Tuning a nanobody against a bacterial glutaredoxin-domain protein

The target is a glutaredoxin domain-containing protein from a Nitrospinota bacterium, and the sequence used here may be just one domain of it.

Target sequence: MEVSVQASSRKDVVDEGNVDSLLDGVADVYSTKSRKVIHLNIKKENPAREDVLALLMGRSGTLRAPVIKHRNTLIVGFDEETYAKVLQ

Starting nanobody: QVQLVESGGGLVQPGRSLRLSCAASGYSVSTFRSAWYRQAPGKQRELVASIRGDGSTEYADSVKGRFTISRDNGKNTVYLQMNSLKPEDTAVYYCNVDSRNYWGQGTQVTVSS

A model of the two together, with the target as the first chain:
């Protein structure tokens, strides 16, 4: 069972100006681009905000889809193995 | 867009306390680093305290043991508790977040007998 937030509508565009509420309480981020999965542990690595946003945003400066927030984990972009591991 | 609103400054006697607040919008204080800086007349702006996403803190030597940075994630607000204030603490105090382009307007703290 997953608890998720998906932003796929033009009316619900998420960008630098409104993404921070999605990040509240997030400890882990998984970002998939071009079949490459990057895992970032925000609590251990103390990344700069710009570095986290670079994992989440596409070329247009908007949040890439699909997006799932499950507990303290945020997943951006689709990877079957990542979904299976995080959402089990 | 990020907005920071500082409050809590004032004129106090040496040895007294003040608490500064920095209410943030468009920036997650629970996730990312926040900091307090100060600037005395004729001096460069200096780091006073910072708090990182994991809760770890850093303090300037001149304030260590007297000042405490904290946050209330529910209010998205960062605080600076300033105890045992001294005349050398007189400065404008600025809230800054992990982006160097986001500063508050500053709040004046004056410690004078």
């Amino acid at each position: 069972m997953e608890v998720s937030v998906q932003a796929s509508s033009r009316k619900d565009v998420v960008d630098e100006g409104n993404v921070d509420s999605l990040l509240d309480g997030v400890a882990d981020v998984y970002s998939t681009k071009s079949r490459k999965v990057i895992h970032l542990n925000i609590k251990k690595e103390n990344p700069a905000r710009e570095d986290v946003l670079a994992l989440l945003m596409g070329r247009s400066g908007t949040l890439r889809a699909p997006v799932i927030k499950h507990r303290n984990t945020l997943i951006v972009g689709f990877d079957e193995e990542t979904y299976a591991k995080v959402l089990q | 867009q990020v907005q920071l609103v500082e409050s809590g400054g004032g004129l106090v006697q040496p040895g007294r306390s003040l608490r500064l607040s920095c209410a943030a919008s468009g920036y997650s204080v629970s996730t990312f680093r926040s900091a307090w800086y100060r600037q005395a007349p004729g001096k460069q702006r200096e780091l006073v305290a910072s708090i990182r996403g994991d809760g770890s803190t850093e303090y300037a030597d001149s304030v260590k043991g007297r000042f405490t940075i904290s946050r209330d994630n529910g209010k998205n607000t960062v605080y600076l508790q300033m105890n045992s204030l001294k005349p050398e603490d007189t400065a404008v105090y600025y809230c800054n977040v992990d982006s160097r382009n986001y500063w508050g307007q500053g709040t004046q703290v004056t410690v004078s007998s």

The site on the target combines helix residues Asp20, Leu23, Ile42, Lys43, Arg49, Glu50 and Val52 with loop residues Asp24, Asn46, Pro47 and Ala48. Numbering runs sequentially along each chain rather than by an antibody scheme, and every mutation is in the nanobody, whose binding loops are CDR1, CDR2 and CDR3. All structures and outcomes here are computer predictions, not measurements.

Q: What happens with glutamate in place of Phe32, glutamate in place of Asp54 and glutamine in place of Asp98?

A: Predicted affinity is far lower, and the variant has no reliable placement on the target. Phe32 in CDR1 normally lies against the target's Leu23, Arg49 and Val52, a largely greasy patch that probably suits a charge poorly. The other mutations could also contribute, since Asp54 rests on target Lys43 and Asp98 grazes the stretch from Pro47 to Glu50.

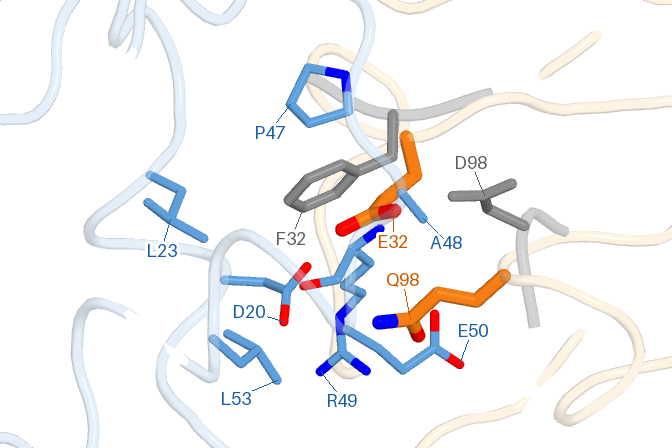
Glutamate in place of Phe32 and glutamine in place of Asp98 are overlaid on the earlier pose, with old side chains gray, new ones orange and target residues, including Leu23 and Arg49, blue. In every panel, a dashed line is a polar contact in that particular model; the text counts only contacts that most of the models share.

Q: What about tryptophan in place of Ser30, in CDR1?

A: This step raises predicted affinity and gives the best design so far. Ser30 makes a backbone hydrogen bond to target Lys43, whereas tryptophan lies against target Asp24 and Gly25. The binder's Asp98 also settles against target Arg49, so the gain may come from both the broad ring and a shift in fit.

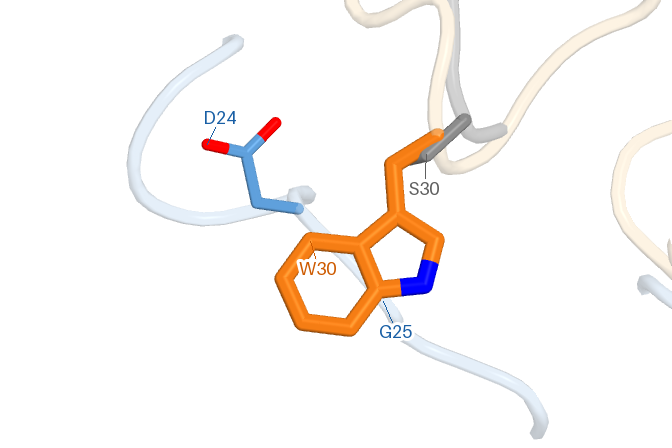
Tryptophan in place of Ser30 is shown with target Asp24 and Gly25.

Q: How does asparagine in place of Gly53 fare?

A: Predicted affinity falls sharply. This CDR2 glycine only brushes target Lys43, and with asparagine no dependable complex emerges. The loop, as it stands, may be unable to accommodate the added side chain.

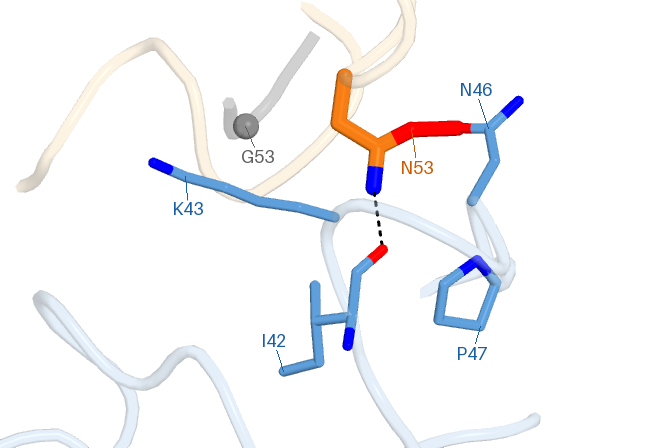
Asparagine in place of Gly53 is shown with target Ile42, Lys43, Asn46 and Pro47.

Q: And proline in place of Arg52, next door?

A: Predicted affinity is lower. Arginine leans on target Asn46, which proline hardly reaches. Proline's rigid ring may also constrain the loop.

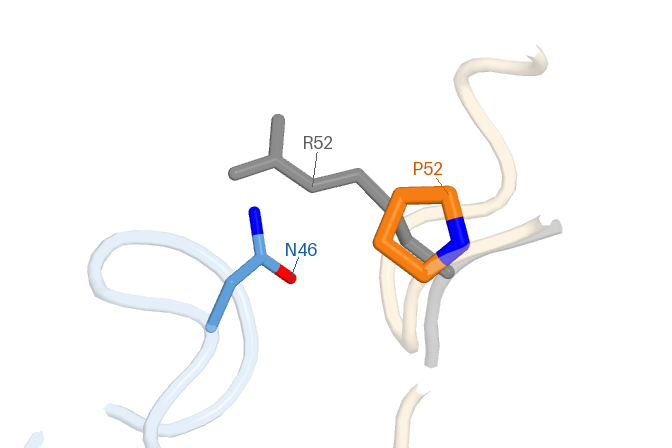
Proline in place of Arg52 appears with target Asn46.

Q: What does valine in place of Trp30 do?

A: Predicted affinity is about the same, so tryptophan stays. Valine touches target Asp24 but not Gly25. The binder also loses hydrogen bonds from Gly26 and Asp98 to target Arg49, and Ser28's packing against target Asp20. The contacts do not explain why this costs so little.

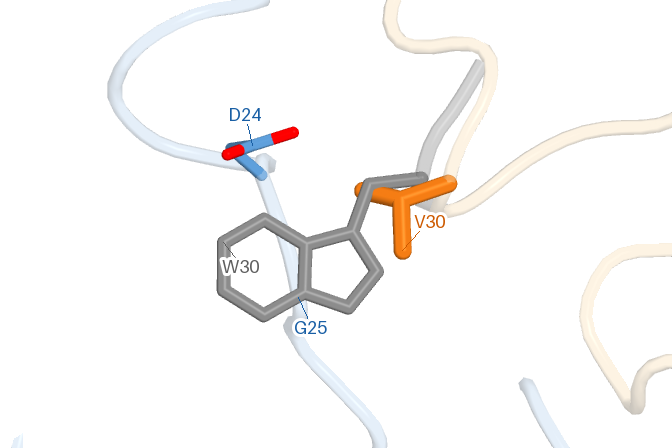
Valine in place of Trp30 appears with target Asp24 and Gly25.

Q: What comes of aspartate in place of Gly26, at the start of CDR1?

A: Predicted affinity is much lower. Glycine's backbone hydrogen-bonds to target Arg49, while the variant cannot be placed with confidence. An acid might seem a good partner for arginine, but the loop may need glycine's small size or unusual backbone freedom.

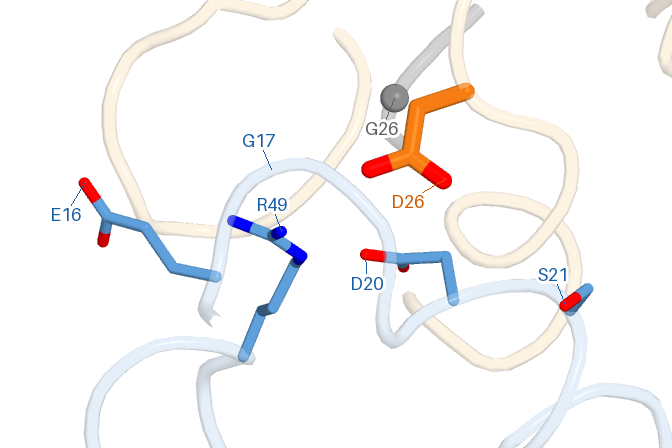
Aspartate in place of Gly26 is overlaid on the earlier pose with target Glu16, Asp20 and Arg49.

Q: What follows from leucine in place of Ser28, lysine in place of Arg52 and aspartate in place of Ser99?

A: Predicted affinity drops steeply, and the binding geometry becomes uncertain. Ser28 hydrogen-bonds to target Asp20 and Asp24, Arg52 meets Asn46, and Ser99 in CDR3 hydrogen-bonds to Glu50. Leucine lacks serine's hydroxyl and aspartate could repel Glu50, but this step does not separate the effects.

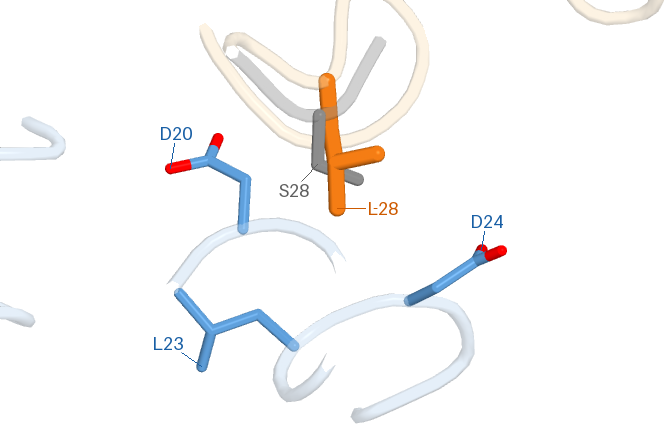
Leucine in place of Ser28 is shown with target Asp20, Leu23 and Asp24.

Q: How about glutamate in place of Gly26, methionine in place of Phe32 and asparagine in place of Asp98?

A: The result is far lower predicted affinity, with no trustworthy pose. All three original residues contact target Arg49: Gly26 through its backbone, Phe32 by packing, and Asp98 by packing and a hydrogen bond to the arginine's backbone. Any of the mutations could be responsible.

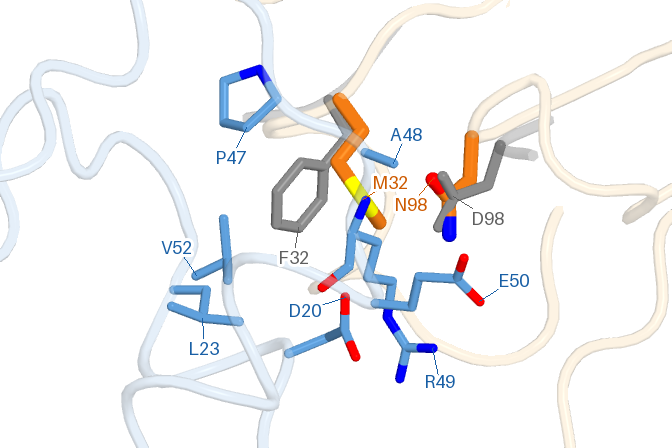
Asparagine in place of Asp98 and methionine in place of Phe32 are overlaid on the earlier pose with target Leu23, Arg49 and Val52.

Q: What is the effect of glutamine in place of Trp30?

A: Predicted affinity hardly moves, and tryptophan is kept. Glutamine touches target Gly25 but not Asp24, and the binder's Asp98 and Ser99 lose their hydrogen bonds to target Arg49 and Glu50. As with valine, an aromatic ring seems unnecessary here.

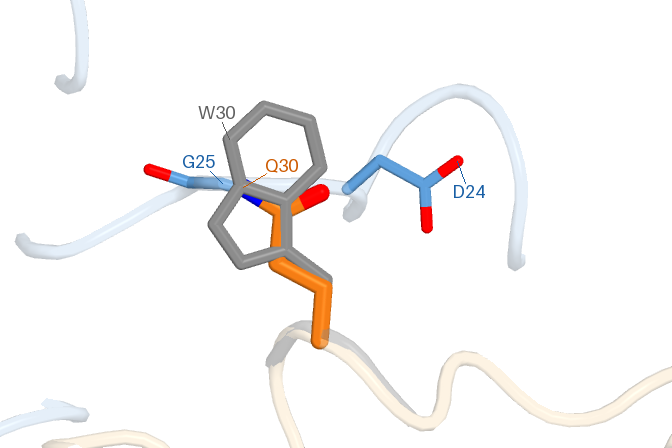
Glutamine in place of Trp30 is shown with target Asp24 and Gly25.

Q: What happens with isoleucine in place of Thr31, leucine in place of Arg52 and asparagine in place of Gly53?

A: Predicted affinity is higher, and all three join Trp30 in the best design so far. Thr31 hydrogen-bonds to the backbone of target Leu23 and Gly25 and touches Ile42, whereas isoleucine makes a nonpolar contact with Leu23. Leu52 keeps the contact with target Asn46. Asn53 goes well beyond glycine's light touch, hydrogen-bonding to the backbone of target Ile42 and Pro47, nestling against Ile42 and Asn46, and bonding to Asn46 through its own backbone.

In exchange, Ser28 loses its bond to target Asp24, and Trp30 leaves Asp24 and Gly25. Since Asn53 alone sharply lowers predicted affinity, its new neighbors probably help it fit, though no single mutation can take the credit.

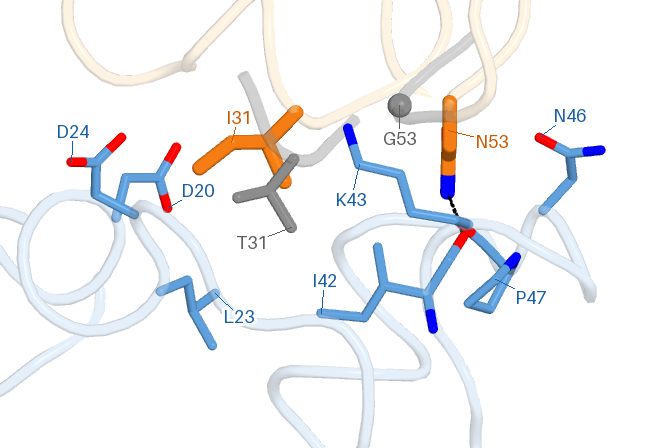
Isoleucine in place of Thr31 and asparagine in place of Gly53 appear with target Leu23, Ile42, Asn46 and Pro47.

Q: How does this design respond to threonine in place of Gly26?

A: Its predicted affinity is far lower. Gly26 now only grazes target Arg49, yet replacing it leaves no convincing pose. Threonine is neutral, so loop shape is a likelier explanation than charge for this position's sensitivity.

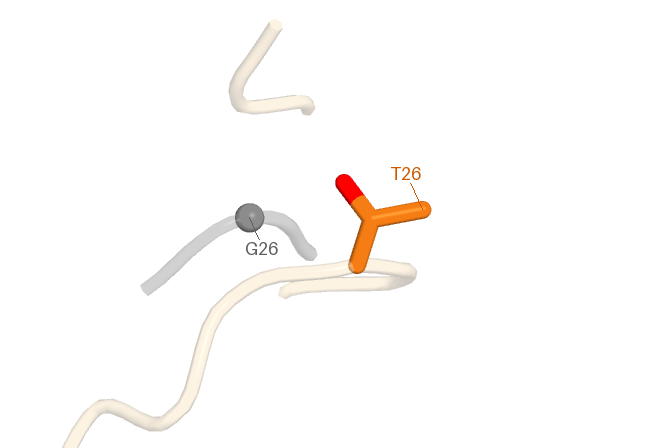
Threonine in place of Gly26 is overlaid on the earlier pose.

Q: What if threonine in place of Gly26 comes with threonine in place of Ser34 and alanine in place of Asp54?

A: Again predicted affinity is much lower, and the complex is poorly defined. Ser34 has no consistent target contact, and Asp54 rests on target Lys43. Thr26 alone produces a large fall, so this step says little about its companions.

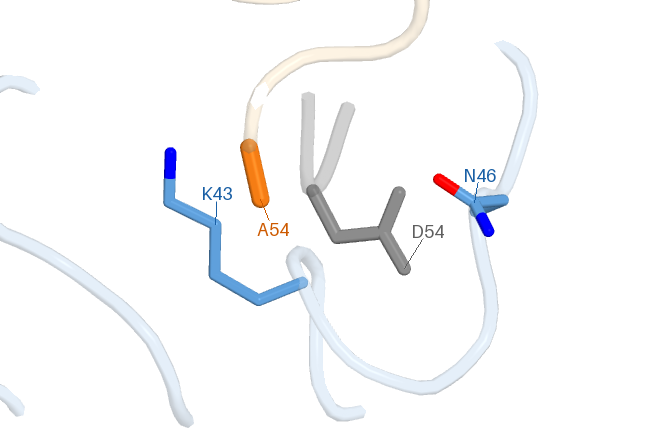
Alanine in place of Asp54 is overlaid on the earlier pose with target Lys43 and Asn46.

Q: What about asparagine in place of Arg100, in CDR3?

A: Predicted affinity is essentially unchanged, and arginine stays. Arg100 forms a salt bridge with target Glu50, while asparagine makes no lasting contact. The binder's Asn101 gains a hydrogen bond to Glu50, which may compensate.

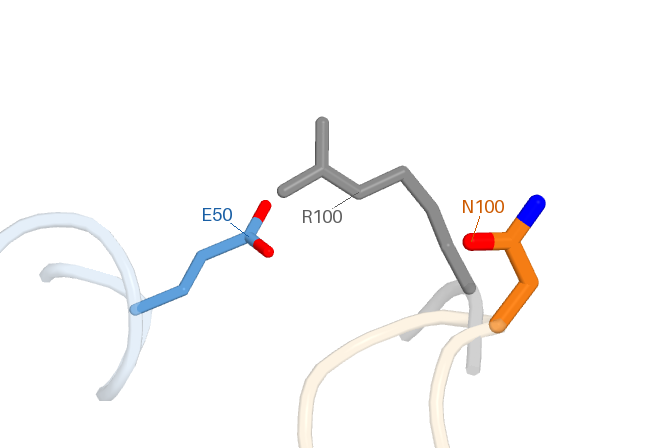
Asparagine in place of Arg100 is shown with target Glu50.

Q: What does serine in place of Trp30, restoring the starting residue, do?

A: It leaves predicted affinity about level, and tryptophan remains. Neither residue steadily touches the target in this design. Tryptophan's earlier advantage appears to have faded with the mutations at positions 31, 52 and 53.

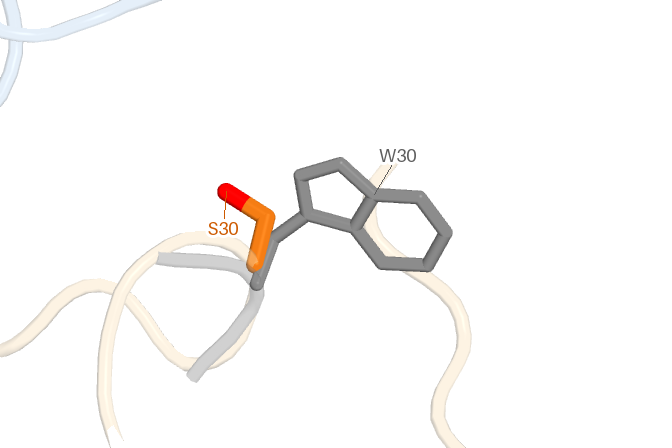
Serine in place of Trp30 is shown in close-up.

Q: How do threonine in place of Gly26, alanine in place of Asp54 and asparagine in place of Arg100 fare together?

A: They give far lower predicted affinity and no reliable placement. The original residues meet target Arg49 (faintly), Lys43 and Glu50, respectively. Thr26 is the main suspect, given its effect alone and the near neutrality of Asn100.

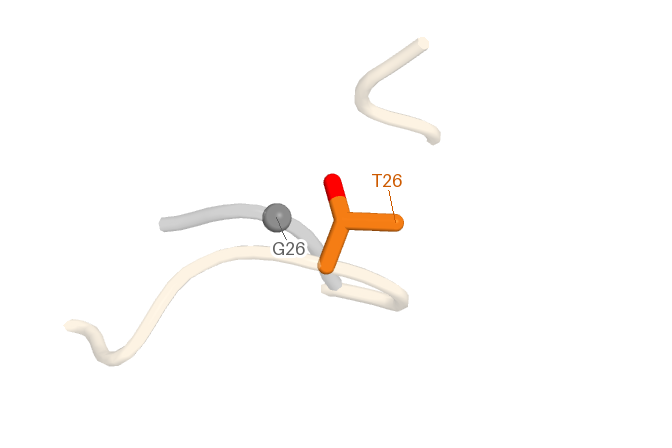
Threonine in place of Gly26 is laid onto the earlier design's pose.

Q: And asparagine in place of Tyr27, tyrosine in place of Asp54 and tyrosine in place of Arg100?

A: Predicted affinity falls a long way, with no clear binding arrangement. This step removes the ring lying on target Arg49, adds bulk beside Lys43 and gives up the salt bridge to Glu50. That bridge seems dispensable, but none of these mutations is tried alone.

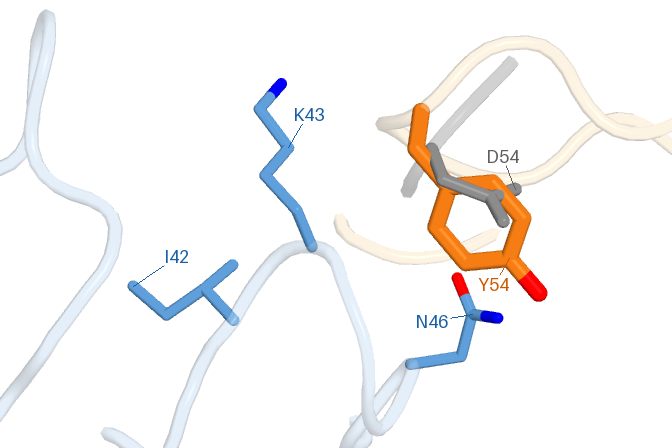
Tyrosine in place of Asp54 is overlaid on the earlier pose with target Ile42, Lys43 and Asn46.

Q: What does alanine in place of Asp54 do by itself?

A: Predicted affinity is higher, and Ala54 enters the best design so far. Both residues rest against target Lys43, so the contacts do not explain the gain. Aspartate forms no salt bridge there, and alanine may offer similar packing without the cost of partly burying a charge.

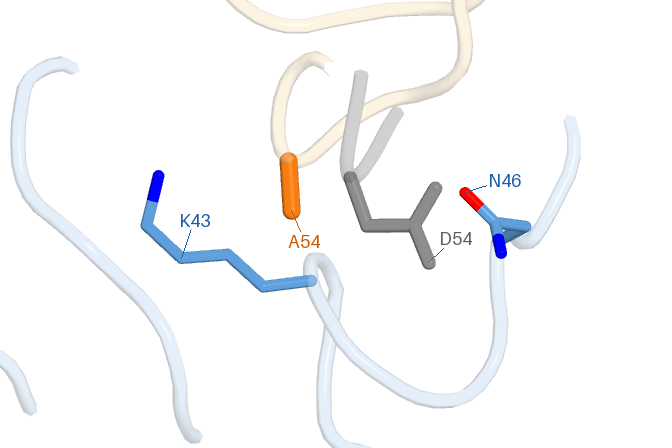
Alanine in place of Asp54 appears with target Lys43 and Asn46.

Q: With Ala54 present, what comes of threonine in place of Gly26?

A: Predicted affinity is once more far lower. Glycine's slight contact with target Arg49 gives way to an uncertain pose, again suggesting that its role is to shape the loop.

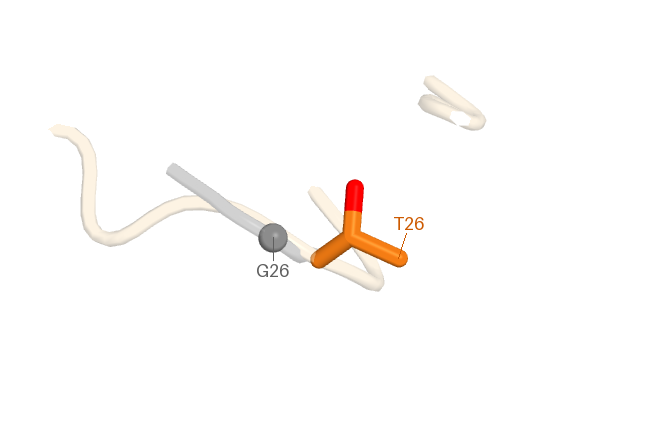
Threonine in place of Gly26 is superimposed on the earlier pose.

The best design overall carries Trp30, Ile31, Leu52, Asn53 and Ala54. Its predicted affinity is far higher than the starting nanobody's, and its interface is modelled with confidence.

Final sequence: QVQLVESGGGLVQPGRSLRLSCAASGYSVWIFRSAWYRQAPGKQRELVASILNAGSTEYADSVKGRFTISRDNGKNTVYLQMNSLKPEDTAVYYCNVDSRNYWGQGTQVTVSS

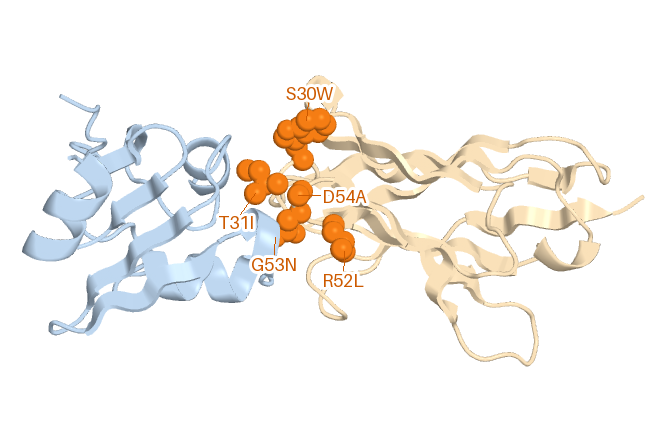
The whole final complex shows the target in pale blue and the binder in pale orange, with side chains that differ from the start as orange spheres.

In CDR1, the predictions favor glycine at 26, serine at 28 bonding through its backbone to target Asp20, and aromatic or nonpolar side chains over the target's Leu23, Arg49 and Val52, supplied by Tyr27, Ile31 and Phe32. Support for positions 27, 28, 31 and 32 comes only from contacts and combined mutations. In CDR2, they favor Leu52 against target Asn46 and Asn53 bonding to the target's backbone, taken as a set with Ile31, plus a small, neutral alanine at 54 against target Lys43. In CDR3, Asp98 bonds to the backbone of target Arg49, although it sits near the like charge of Glu50.

Binder position 30 tolerates varied side chains, and position 100 can do without its salt bridge. The predictions argue against replacing Gly26, putting proline at 52 or introducing Asn53 without its accompanying mutations.